# Mutating a minibinder against the acetylase RimI

The target was the ribosomal protein S18 acetylase RimI from Streptomyces wuyuanensis.

Target sequence: MSDLRTRAAGPADLDAVLAFWKTAAEGTSISDDRDGVERLVARDPAALILAERDGALVGTVIAGFDGWRCHLYRLAVRPDHRRQGIAGALLRAAEERFLRLGGRRGDAMVLDRNESAHPAWRAAGYAPEPQWSRWVKPLA

Starting binder sequence: QLEEIKSYYRSLGYKVFEVIMGDDPSLWLLFLFDSNDKAKMTLYLRKVEKEDGSDEFYPISIRIYN

Structure prediction before any mutation:
């Protein structure tokens, strides 16, 4: 029987995570380079959560707590492992982390056009808040 | 011992996900989901390293969901 587990990523995991996101994650971010992920893990050693089956990386989530608000990034599950409860387990692991850190609400940016992801988010208890919009400015 | 705990809940029909909390690596959780991937229970366990280098897991608490 194969084992499913989640754990925090360490520095040795980062190459595998970056490769994983190229095939399993929707969209990209300017922070998805090696230096960006290294800074994340150095500043918040427990934020990047990995899901593994039999030692193989099958999912990720970033449970980012900035000291005030709880933000989820990079929820991704390997395509051939979807619909097996892995996304839900990752979200619940992130929420356990947030609760222990004093967080009271988690949020995520979910692409409107990524309709296949919406049922997993709703099943985990998330809902869109259409009264808000995201305003952005490039800083570099 | 941890495998015995996981096997017991699998025998009851749960999907079992093992969670190691990165902020406190001695805190291990077992998420128990039903066959529809609904969360049913979370077991909170404390991992203690014994003098012989082996690990023992002690129950702390249980959370049950509806």

All structures and binding outcomes here were computed predictions, not measurements.

## Trial 1: E18->H + A39->V

Binder E18, in strand 1, formed backbone hydrogen bonds with target L4 and T6 and rested against R5, while the binder's loop residue A39 only grazed target R92. Carrying E18->H + A39->V, the binder was predicted to attach far less firmly, so the starting design remained the baseline. The variant could not be placed reliably on the target. Histidine can make the same backbone bonds as glutamate, so the old contacts did not explain the loss.

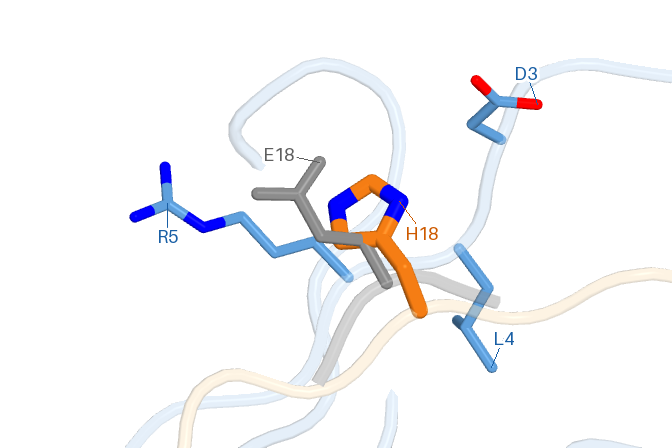
E18->H near target D3, L4 and R5, with the old side chain gray, the new one orange and target residues blue. These views use one predicted model apiece and draw its polar contacts as dashes; some don't hold up in repeat predictions, and the text doesn't count them.

## Trial 2: D23->W + Y65->E

The binder's loop residue D23 formed a salt bridge with target R97, and Y65, in strand 4, lay against target R92. The predicted effect of D23->W + Y65->E on binding was negative, and the baseline stood. W23 leaned on target R97 and R100, and E65 paired with R92, but binder M21, L27 and F31 lost contacts along the same target helix. The new interactions apparently did not repay the loss of the old ones.

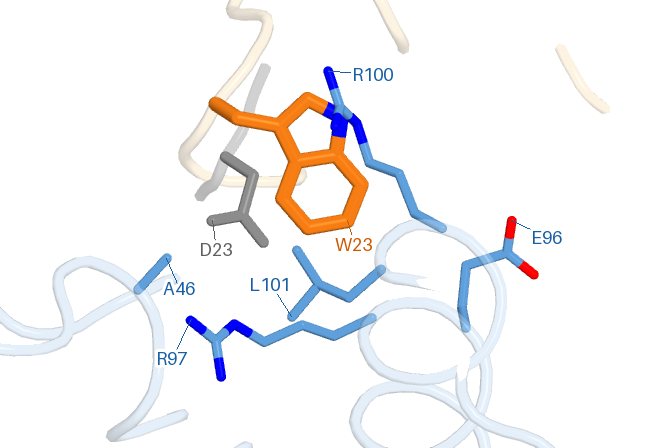
D23->W among target A46, E96, R97, R100 and L101.

## Trial 3: V19->S + P59->L

Binder V19, in strand 1, only brushed target T6 and A93, and P59, in strand 4, had no lasting contact. Given V19->S + P59->L, predicted binding rose, and both mutations entered the baseline. S19 formed a hydrogen bond with target T6, while L59 stayed out of contact. Binder F33 and T42 also gained contacts with target R92. A small hydroxyl group plausibly reinforced the neighboring backbone pairing, although neither mutation was tested alone.

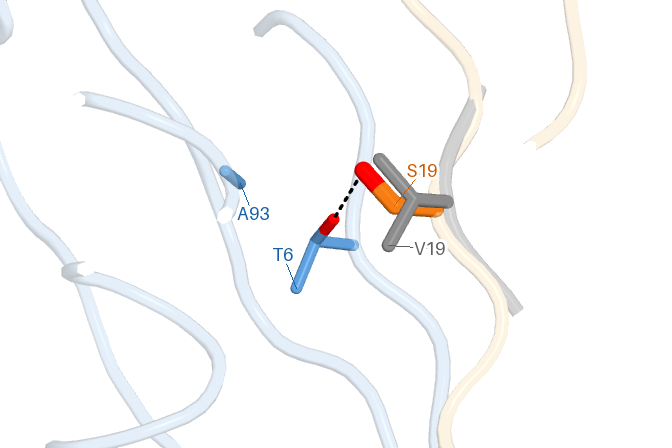
V19->S beside target T6 and A93.

## Trial 4: E18->T + M21->S

Binder E18 paired through its backbone with target L4 and T6, and M21, in the following loop, lay against target E96 and R97. The E18->T + M21->S variant was predicted to bind about as strongly as the baseline and was not adopted. T18 kept the backbone bonds and touched target R5 in place of binder I20, whereas S21 made no stable contact. Either the methionine contributed little or the threonine offset its loss.

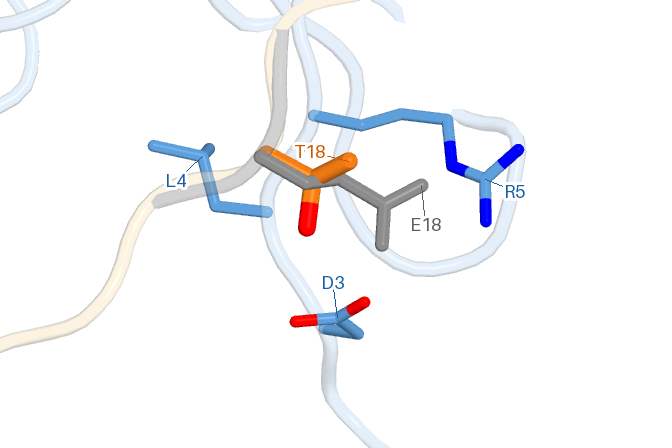
E18->T alongside target D3, L4 and R5.

## Trial 5: L29->V + T42->M

Binder L29, in strand 2, touched target E96, and T42, in strand 3, formed a hydrogen bond with target R92. With L29->V + T42->M, the binder was expected to attach less firmly, leaving the baseline unchanged. V29 lost steady contact, M42 only skimmed target E96, and binder F17, M21 and F31 each lost some packing. Valine was probably too short to reach the helix, and methionine lacked the hydroxyl of threonine.

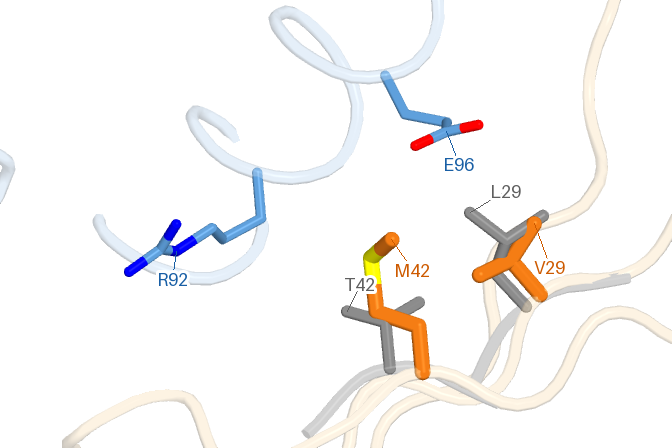
T42->M and L29->V with target R92 and E96.

## Trial 6: K6->Y + S19->L + M21->Y + D23->Q

Binder K6, in helix 1, formed a salt bridge with target D3, as binder D23 did with target R97. S19 bonded to target T6, and M21 touched target E96 and R97. The computed effect of K6->Y + S19->L + M21->Y + D23->Q on binding was strongly negative, and the set was discarded. No dependable bound arrangement emerged. Removing charge pairs and a hydroxyl while adding bulk may have been too much at once.

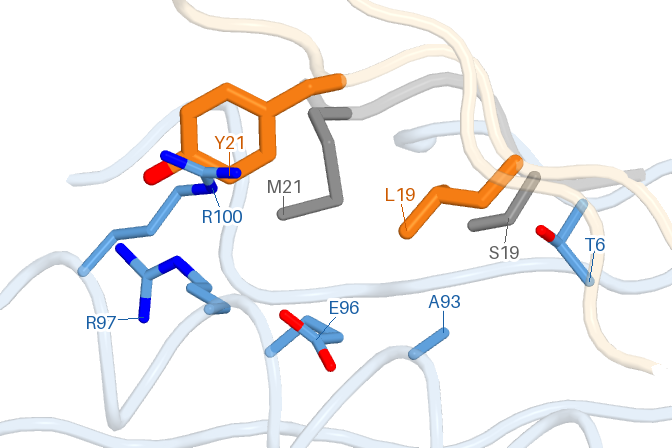
M21->Y and S19->L near target T6, A93, E96, R97 and R100.

## Trial 7: S19->T + F31->R

Binder S19 bonded to target T6, and F31, in strand 2, covered target R92, A93 and E96. Given S19->T + F31->R, modelled binding dropped sharply, and the baseline was retained. The binder's position became uncertain. Threonine preserved a hydroxyl, so the likelier cause was arginine, which would bring a positive charge into a packed patch beside target R92. The extra methyl group at position 19 could also have contributed.

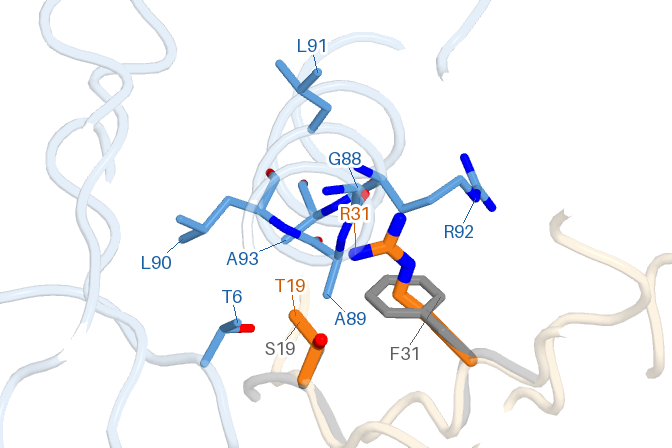
F31->R and S19->T, laid onto the baseline's pose, with target T6 and G88 through A93.

## Trial 8: F17->N + M21->T

Binder F17, in strand 1, nestled among target L4, G85, I86 and A89, while M21 touched target E96 and R97. The F17->N + M21->T variant was predicted to bind far less strongly than the baseline and was set aside. N17 reached only target L4, and T21 grazed R100. Since shortening M21 had been tolerated in trial 4, the loss probably came from replacing an aromatic ring with a small polar group in a hydrophobic patch.

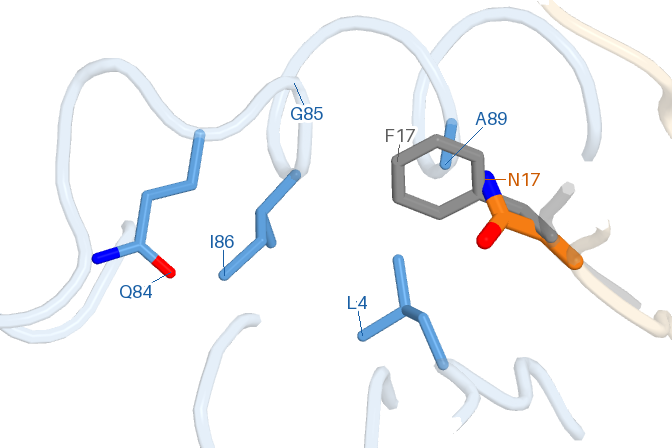
F17->N among target L4, Q84, G85, I86 and A89.

## Trial 9: E18->K + L27->P

Binder E18 paired with the backbone of target L4 and T6, and L27, in strand 2, rested on target R100. Carrying E18->K + L27->P, the binder was expected to hold far less firmly, and neither mutation was kept. Its contacts could not be assigned with confidence. Proline may have distorted strand 2, and lysine may have been repelled by target R5.

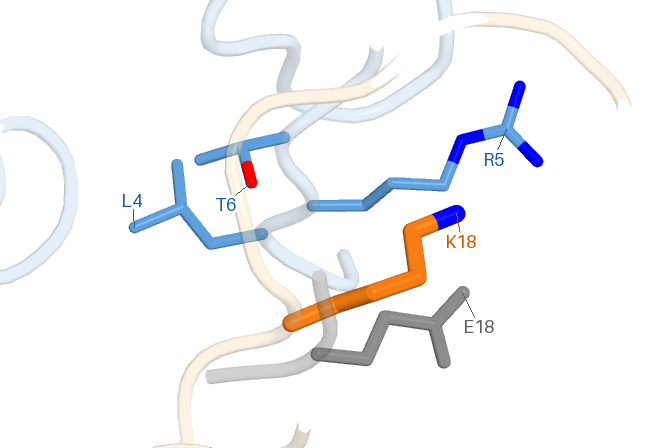
E18->K, superimposed on the baseline's pose, beside target L4, R5 and T6.

## Trial 10: D24->P + F31->I

The binder's loop residue D24 formed a salt bridge with target R100, and F31 lay across target R92, A93 and E96. The predicted effect of D24->P + F31->I on binding was severely negative, so the baseline stood. No well-defined complex resulted. Together with trial 7, this suggested that position 31 needed a broad ring, although proline also removed a charge and could have reshaped the loop.

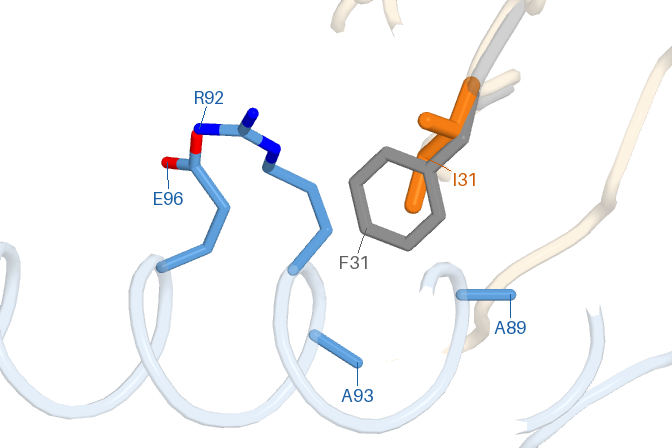
F31->I facing target A89, R92, A93 and E96.

## Trial 11: K15->R + S19->P + S35->E + E51->S

Binder S19 bonded to target T6, whereas K15 in strand 1 and the loop residues S35 and E51 had no persistent target contacts. Given K15->R + S19->P + S35->E + E51->S, computed binding fell steeply, and the variant was dropped. It had no trustworthy placement. Proline was the main suspect, because it removed the hydroxyl and constrained the backbone within the pairing strand.

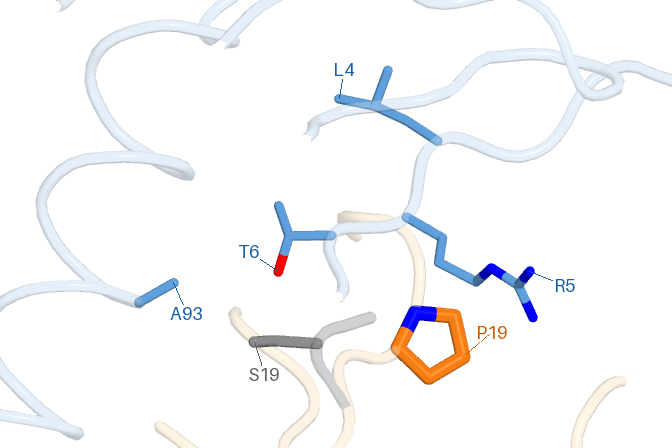
S19->P, laid onto the baseline's pose, near target L4, R5, T6 and A93.

## Trial 12: E18->P + K38->N

Binder E18 made backbone bonds to target L4 and T6, and the binder's loop residue K38 had no regular partner on the target. The E18->P + K38->N variant was predicted to bind less strongly than the baseline and was not kept. P18 touched target R5 and retained the bond to T6 but lost that to L4. Proline has no backbone amide hydrogen to donate, which likely explained the incomplete pairing.

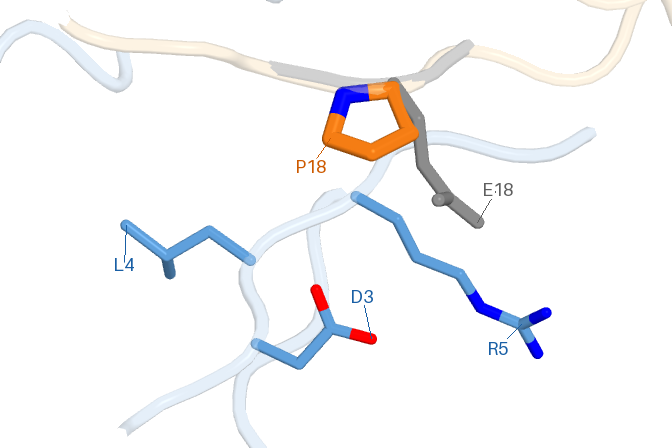
E18->P next to target D3, L4 and R5.

## Trial 13: D24->V + F33->I

Binder D24 paired with target R100, and F33, in strand 2, lay over target G88, A89 and R92. With D24->V + F33->I, the binder was predicted to attach less firmly, and the baseline held. V24 scarcely reached target R100, I33 only brushed R92, and binder T42 and Y65 lost their hydrogen bonds to R92. Both mutations gave up interactions without supplying replacements, a plausible reason for the decline.

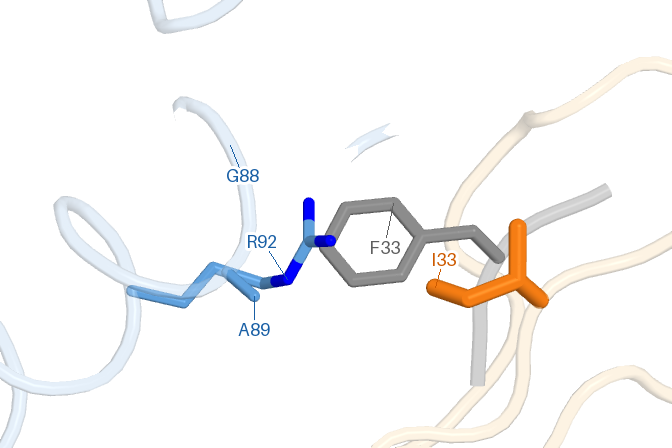
F33->I opposite target G88, A89 and R92.

## Trial 14: S7->E + F33->Q

Binder S7, in helix 1, had no stable contact, and F33 covered target G88, A89 and R92. The computed effect of S7->E + F33->Q on binding was positive, and the variant became the baseline. E7 touched target M1, while Q33 rested on target G85 and formed a hydrogen bond with its backbone. Binder R10 also reached target M1, and binder K15 engaged target L4 and the backbone of Q84. Unlike isoleucine, glutamine could trade the ring's packing for a polar bond, though E7 may have shared in the gain.

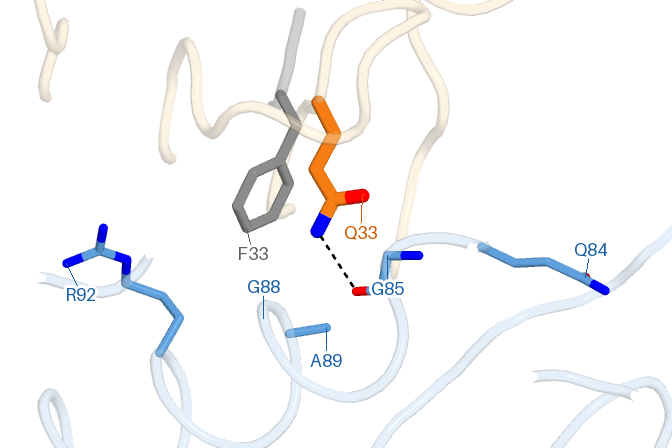
F33->Q with target Q84, G85, G88, A89 and R92.

## Trial 15: E7->Q + K15->R + L29->M + M41->A

Binder E7 touched target M1, K15 engaged target L4 and Q84, and L29 met target E96. Binder M41, in strand 3, had no lasting contact. Given E7->Q + K15->R + L29->M + M41->A, predicted binding rose, and all four were carried forward. R15 kept the lysine's contacts and added packing against target Q84, M29 still met E96, and neither Q7 nor A41 made steady contact. Binder M21 and D24 settled against target R100 as binder L27 left it. The longer side chains at 15 and 29 may have fitted better, but no mutation was isolated.

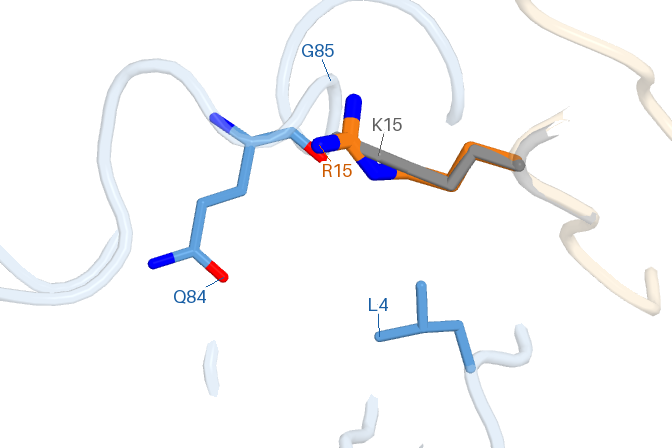
K15->R beside target L4, Q84 and G85.

## Trial 16: D23->V + D24->Y

The binder's loop residues D23 and D24 lay against target R97 and R100, respectively, and formed salt bridges with them. The D23->V + D24->Y variant was predicted to bind far less strongly than the baseline, which stayed in place. No reliable binding geometry was found. Variants lacking either aspartate had also fared poorly, suggesting that these arginines favored acidic partners.

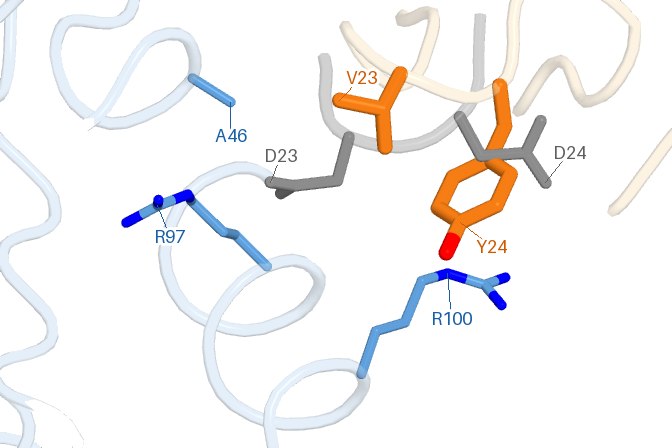
D23->V and D24->Y near target A46, R97 and R100.

## The final design and what the target favored

The best design came from trial 15 and was predicted to bind far more strongly than the start, with a confidently modelled interface. It carried S7->Q + K15->R + V19->S + L29->M + F33->Q + M41->A + P59->L.

Final binder sequence: QLEEIKQYYRSLGYRVFESIMGDDPSLWMLFLQDSNDKAKATLYLRKVEKEDGSDEFYLISIRIYN

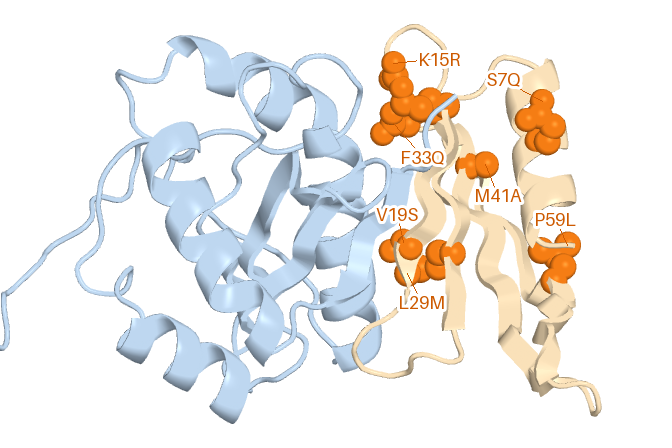
The final complex, with the target pale blue, the binder pale orange and side chains that differ from the start as orange spheres.

The predictions favored a binder that paired with the target's strand while covering the adjacent helix. Binder positions 18 and 20 supplied backbone bonds to the strand bearing target L4 and T6, supported by serine at 19 and a salt bridge from binder K6 to target D3. Aromatic rings suited position 17, against target L4, G85, I86 and A89, and position 31, against target A89, R92, A93 and E96. A long hydrophobic side chain at 29 reached target E96, which binder Y44 and R63 also engaged.

At the edges, the predictions favored polar partners: arginine at 15 and glutamine at 33 for the backbone of target Q84 and G85, and aspartates at 23 and 24 for target R97 and R100. They disfavored proline in the contacting parts of strands 1 and 2, replacement of the rings at 17 and 31, short branched side chains at 29 and 33, and loss of the loop's negative charges. Because every trial combined mutations, these preferences for single positions remained inferences.